The target was a cupin domain-containing protein from Pseudomonas aeruginosa.

Target sequence: FSTACYMVSMDDASEEFPTFAHPGTEFLHLLEGELIYRHGNQLYPMQAGDSLTFDGEVPHGPEKLVKVPIRLLSIMNYGAD

Starting nanobody (VHH) binder, numbered sequentially rather than by an antibody scheme: QVQLQESGGGLVQAGGSLRLSCAASGTSLNIIGAGWYRQAPGKERELVAGIFDNGYTNYADSVKGRFTISRDNAKNTVYLQMNSLKPEDTAVYYCAVLATPDRGSNDLRLYWGQGTQVTVSS

The predicted pose of the binder on its target:
Amino acid sequence: FSTACYMVSMDDASEEFPTFAHPGTEFLHLLEGELIYRHGNQLYPMQAGDSLTFDGEVPHGPEKLVKVPIRLLSIMNYGAD
Amino acid sequence: QVQLQESGGGLVQAGGSLRLSCAASGTSLNIIGAGWYRQAPGKERELVAGIFDNGYTNYADSVKGRFTISRDNAKNTVYLQMNSLKPEDTAVYYCAVLATPDRGSNDLRLYWGQGTQVTVSS
């Protein structure tokens, strides 16, 4: 198993964000701020305390930063291969 | 302190090729993922290609088989090889990287380049 843990910080609401895809699953937990998160064609509003778990192979990423600063815990599991 | 420098854009005839480069300056930068994005006039910015530190790549359907993303481990540089270019590929191309300041850090940040114009004439 391989697990990576990151703290993502975003301070500017006008930032454009890429969508990414990678093997494995991803867990997000929003610690501060509000955003709309895209996973494939689905949009998920998130506010502090909200979490998402999803398949990382589907393109994903922040769609819109609603209230900055954003502090987002990201845990990537590359799977038990 | 981290700066992205894009290069390789320009004017090219349809069917031609270009190679875009994106170099991150800054010692100790640990790139976790990188991508190329493009924005044509009147359109939304879209992902063109992405690459992760484990070698996984992904491509937009419109560029599969024509574009190749790669990275140079020694130079902390990301490339986009664009072959068989079409007028529809005309856009400003942007590099983006997700990186930590060093391998011991988990403070992941997003960096954008300023964009480089690609124009494909018929």

All structures and binding outcomes were computed, not measured, and remain predictions however plausible they seem.

## Variant 1

Once F52L and N58T were introduced into CDR2, the binder was predicted to bind more loosely, and the starting design remained the incumbent. Binder F52 had rested against target F20, A21 and H22, while N58 only grazed target A21. The variant could not be placed reliably on the target, so its contacts offered no explanation.

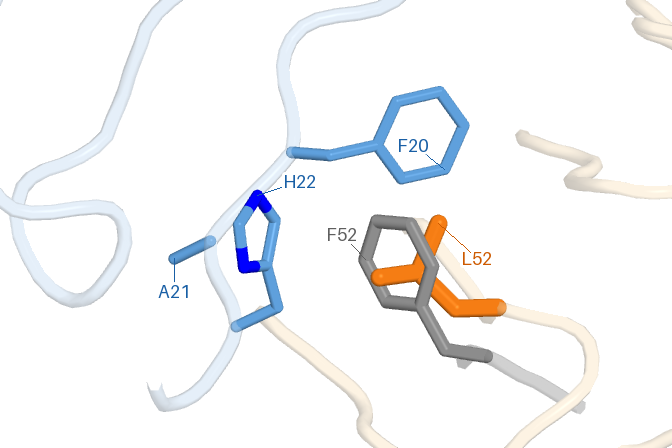
F52L beside target F20, A21 and H22, with the old side chain gray, the new one orange and target residues blue. In every panel, a dashed line is a polar contact in that particular model; some don't hold up in repeat predictions, and the text doesn't count them.

## Variant 2

With G33H in CDR1 and L110A in CDR3, predicted binding was much stronger, and this variant became the incumbent. Binder H33 brushed target F20, where glycine had made no consistent contact. A110 kept leucine's contacts with target F17 and P18, and binder L47, A96 and L98 newly met target F20, P18 and F17, respectively. The smaller side chain may have let this hydrophobic loop settle closer, but neither edit was tested alone.

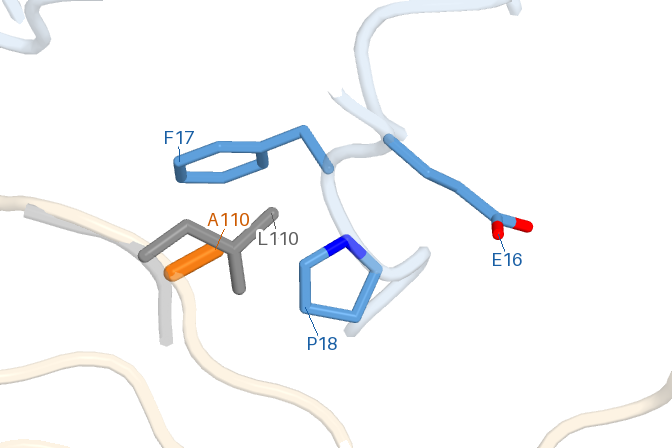
L110A beside target E16, F17 and P18.

## Variant 3

Modelled engagement of the target by the CDR3 variant L108F/A110T waned, and the incumbent stood. Binder F108 kept its backbone hydrogen bonds and its contact with target Y6 but lost V8. T110 still met target F17 and P18, although binder L98 lost P18. The rigid ring, the branched threonine or both may have fitted less snugly.

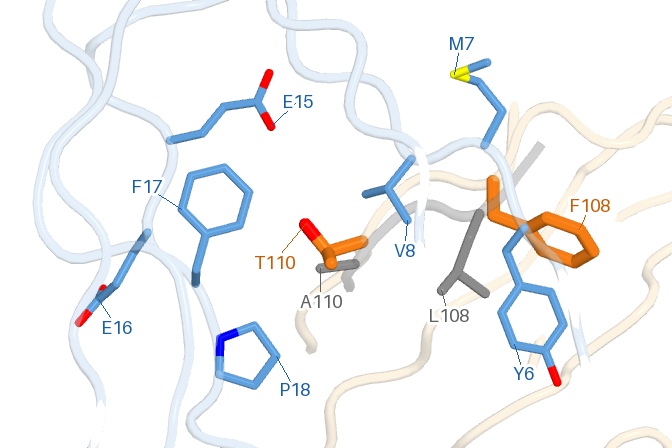
L108F and A110T beside target Y6, M7, V8, F17 and P18.

## Variant 4

The binder was altered by D53R and Y56F in CDR2. Its predicted grip tightened, and both edits were carried forward. Binder D53 had only skimmed target Y6, whereas the longer R53 hydrogen-bonded to target Y78. Binder Y56 had lain against target P23 and Y78; without the hydroxyl, F56 covered A21, H22, P23 and E57. Either the new bond or the reseated ring could have accounted for the gain.

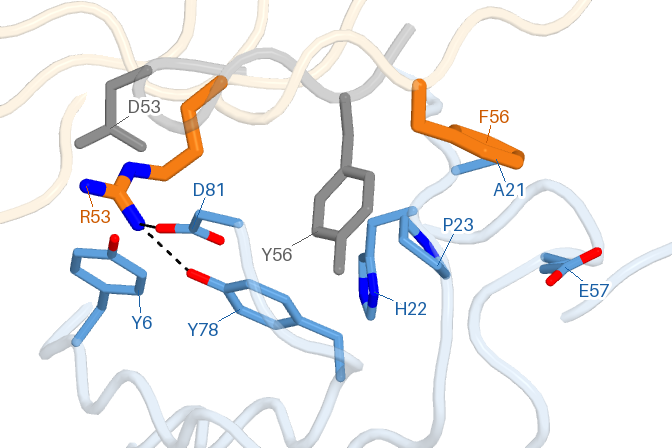
Y56F and D53R beside target A21, H22, P23, E57 and Y78.

## Variant 5

N54R and F56H, applied to CDR2, yielded a looser predicted binder than the incumbent and were discarded. Binder R54 formed a salt bridge with target D81, which asparagine had scarcely reached. However, H56 retained only target P23, losing A21, H22 and E57. The new charge pair apparently did not make up for the smaller, more polar ring.

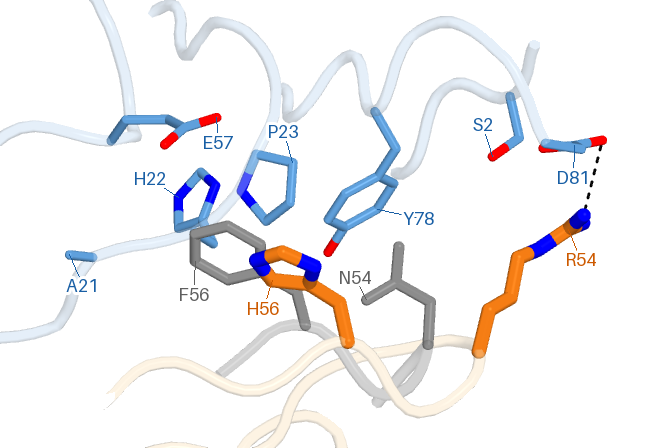
F56H and N54R beside target A21, H22, P23, E57 and D81.

## Variant 6

For I32F in CDR1 with T100R in CDR3, the computed verdict was an impaired binder, and the incumbent was kept. Binder I32 and T100 had both leaned on target Y6, but neither replacement held a stable contact. The space around this tyrosine seemed to suit compact, branched side chains better than bulky ones.

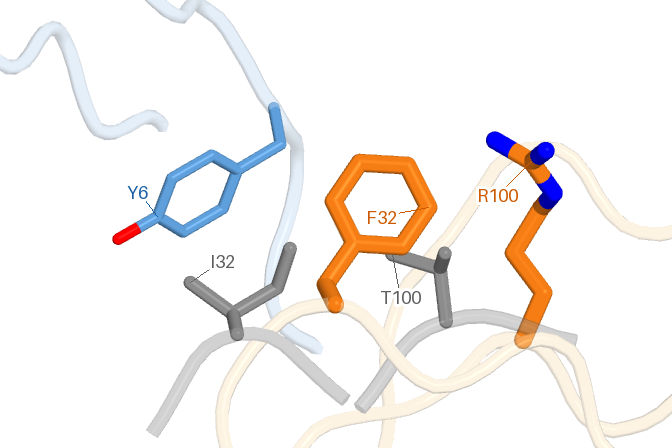
I32F and T100R beside target Y6.

## Variant 7

Once N58H was made in CDR2, the binder was predicted to bind more tightly and became the incumbent. Binder N58 had only grazed target A21, whereas H58 sat against both A21 and P59. A flat ring against these small nonpolar side chains plausibly explained the gain, which came despite binder E44 nearing the like-charged target E63.

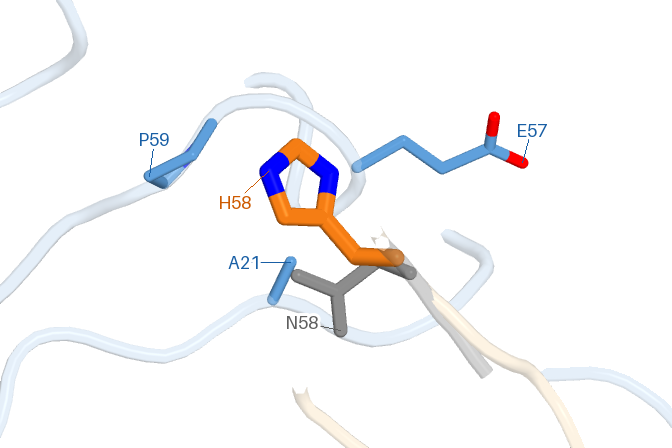
N58H beside target A21, E57 and P59.

## Variant 8

With F56L in CDR2, predicted binding was much weaker than for the incumbent, which was retained. Binder L56 held only target P23, giving up A21, H22 and E57, and binder L47 and H58 both lost target P59. This single edit suggested that hydrophobicity was not enough here, and that the broad phenyl ring also helped seat its neighbors.

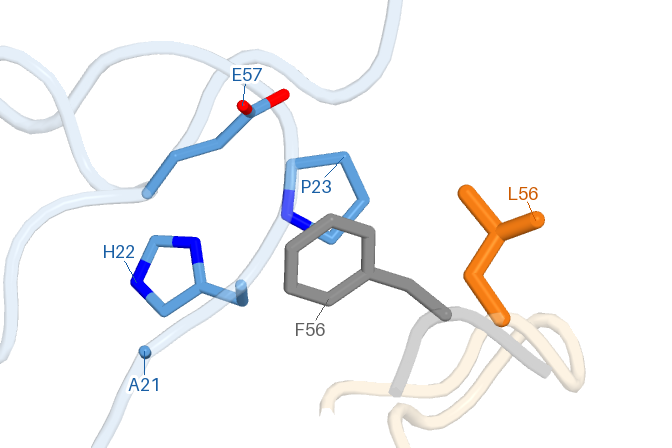
F56L beside target A21, H22, P23 and E57.

## Variant 9

Modelled engagement by the variant with R53V in CDR2 and T100D in CDR3 weakened, and neither edit was kept. Binder R53 touched target Y6 and Y78 only lightly in the incumbent, and V53 just reached Y78. Binder D100 lost threonine's contact with target Y6, perhaps because a carboxylate prefers water to an aromatic face. A new salt bridge from binder R109 to target D11 came with a like-charge approach to target R71.

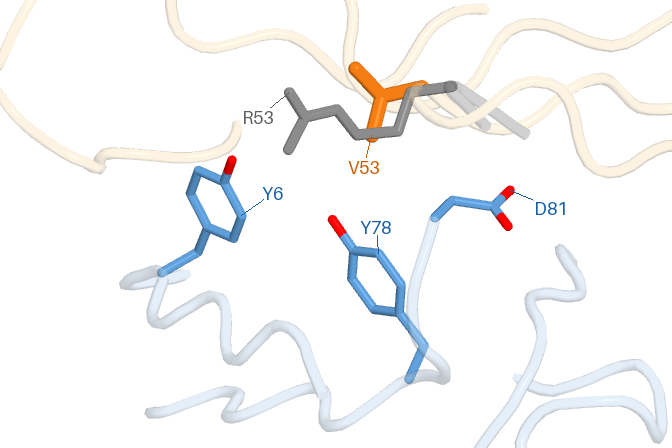
R53V beside target Y6, Y78 and D81.

## Variant 10

CDR3 was altered by L98V and T100S. The predicted grip loosened sharply, so the incumbent stayed. Binder L98 had spanned target F17, P18 and F20, but the shorter valine missed F20. Binder S100, lacking threonine's methyl group, lost target Y6. Each edit removed one carbon and an aromatic partner, so both may have contributed.

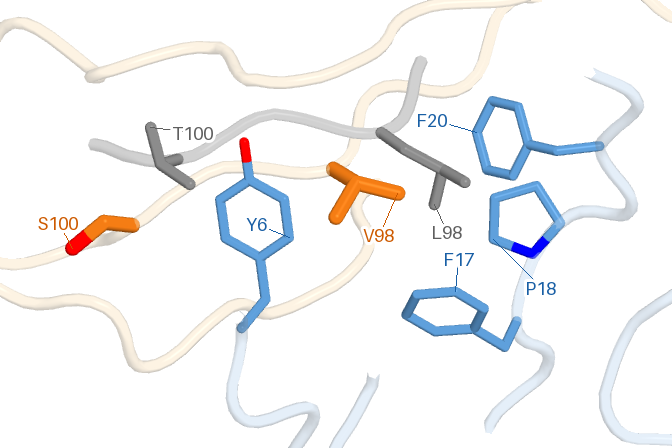
L98V and T100S beside target Y6, F17, P18 and F20.

## Variant 11

H58Y in CDR2 and L98K in CDR3 together yielded a far looser predicted binder and were rejected. Binder Y58 traded target A21 and P59 for H22 and P23, while binder F56 lost A21. K98 kept target F20 but lost F17 and P18. A charged side chain was probably ill suited to this hydrophobic patch, though the larger ring at 58 may also have crowded CDR2.

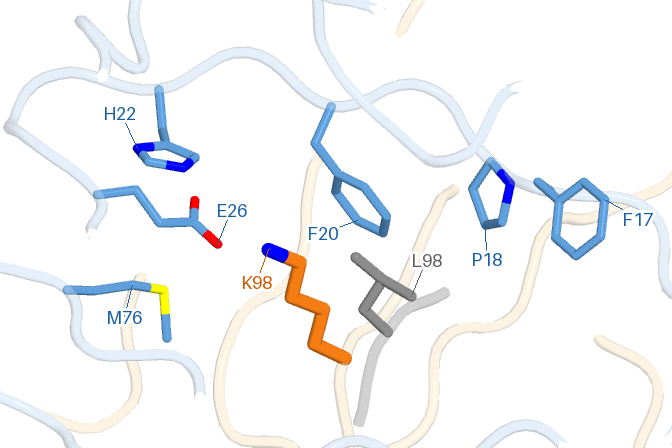
L98K beside target F17, P18 and F20.

## Variant 12

For L108P in CDR3, the computed verdict was a severely impaired binder, leaving the incumbent in place. Binder L108 had lain against target Y6 and V8 and paired its backbone with target M7. P108 kept only the Y6 contact. Proline has no amide hydrogen and constrains the backbone, which likely made it incompatible with pairing along this target strand.

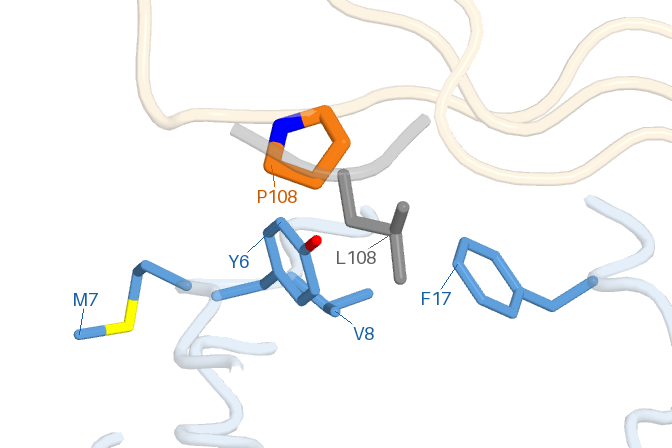
L108P beside target Y6, M7 and V8.

## Variant 13

Once F56V in CDR2 and A96K in CDR3 were introduced, the binder was expected to bind far more loosely, and both were dropped. Binder F56 had covered target A21, H22, P23 and E57, and A96 had met target P18. No dependable complex emerged, so the cause was uncertain. Losing the ring and crowding proline with a long, charged side chain were both plausible.

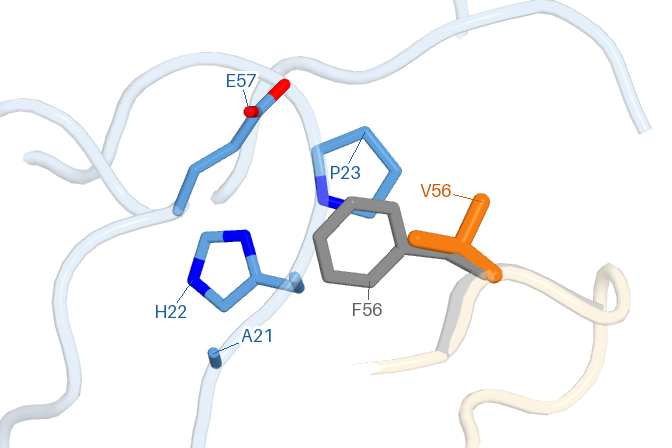
F56V, laid onto the incumbent's pose, beside target A21, H22, P23 and E57.

## Variant 14

With F52I and R53N in CDR2, predicted binding was weaker than for the incumbent, which stood. Binder I52 kept target H22, P23 and Y78 but lost M76, and N53 lost arginine's light contacts. Binder H33 gained target H22, M76 and a hydrogen bond to Y78, yet this apparently did not offset the smaller side chains.

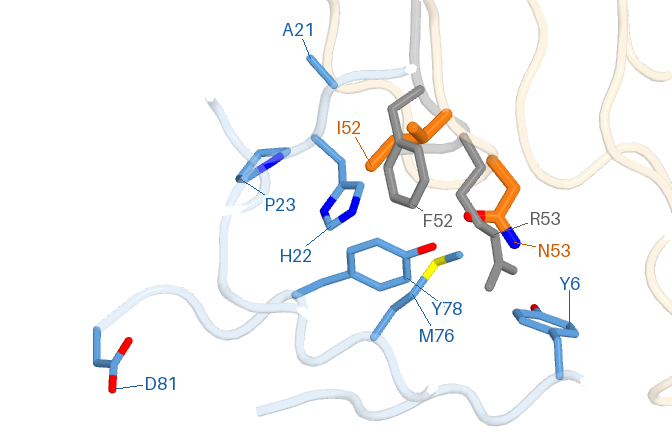
F52I and R53N beside target H22, P23, M76 and Y78.

## Variant 15

Modelled engagement by the variant with H33A in CDR1 and H58N in CDR2 declined, and the incumbent was retained. Binder A33 still met target F20, as histidine had, while N58 kept target A21 but lost P59. This agreed with the earlier benefit of H58, although a cost from H33A could not be excluded.

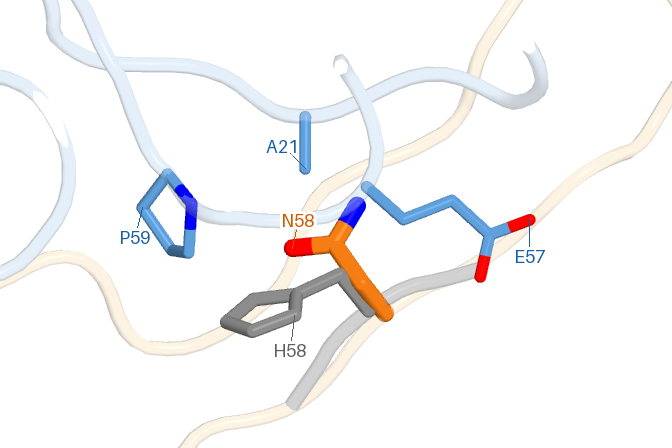
H58N beside target A21, E57 and P59.

## Variant 16

CDR3 was altered by D107P and L108E. The predicted grip loosened greatly, and the edits were not kept. Binder P107 met target M7 and S9, where aspartate had only brushed M7. E108 kept target Y6 and the backbone bond to M7, adding one to S9, but lost V8, a poor partner for a charged group. The binder also shifted on the target, so the cause may not have been purely local.

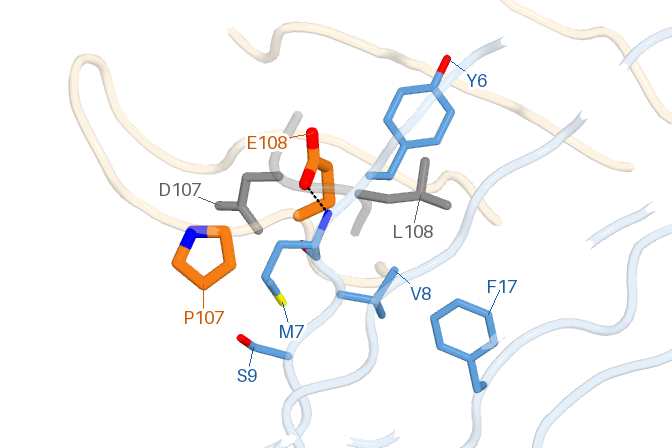
L108E and D107P beside target Y6, M7, V8 and S9.

## Final design

The best design was variant 7, carrying G33H, D53R, Y56F, N58H and L110A. It was predicted to bind much more strongly than the starting design, with a confidently modelled interface.

Final sequence: QVQLQESGGGLVQAGGSLRLSCAASGTSLNIIHAGWYRQAPGKERELVAGIFRNGFTHYADSVKGRFTISRDNAKNTVYLQMNSLKPEDTAVYYCAVLATPDRGSNDLRAYWGQGTQVTVSS

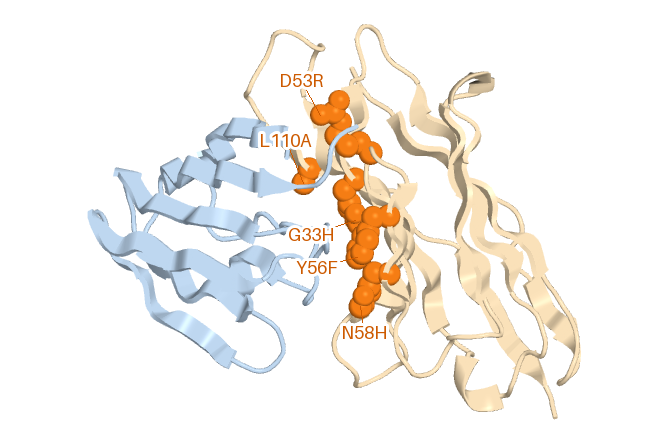
The final complex, with the target pale blue, the binder pale orange and side chains differing from the start as orange spheres.

## What the predictions favored

The predictions favored close, largely nonpolar packing in three regions. Around target A21 to P23, P59, M76 and Y78, they favored rings at binder F52, F56 and H58. Single edits supported phenylalanine over leucine at 56 and histidine over asparagine at 58. H33 and R53 came with gains but were never isolated.

Against target F17, P18 and F20, they favored leucine's reach at binder 98 and small alanines at 96 and 110, on evidence from paired edits. Unedited binder Y37, R45 and W112 anchored target E16 to T19, partly through hydrogen bonds and a salt bridge.

Along target Y6 to V8, they favored compact, branched binder I32 and T100, backbone pairing of N106 and L108 with target M7, and leucine at 108, the only residue tried there that reached V8.

The predictions argued against proline at binder 108 and against giving up the phenyl ring at 56. Less directly, they disfavored shortening 98 or 100, or placing charges at 96, 98, 100 or 108. New salt bridges did not rescue variants that had lost packing.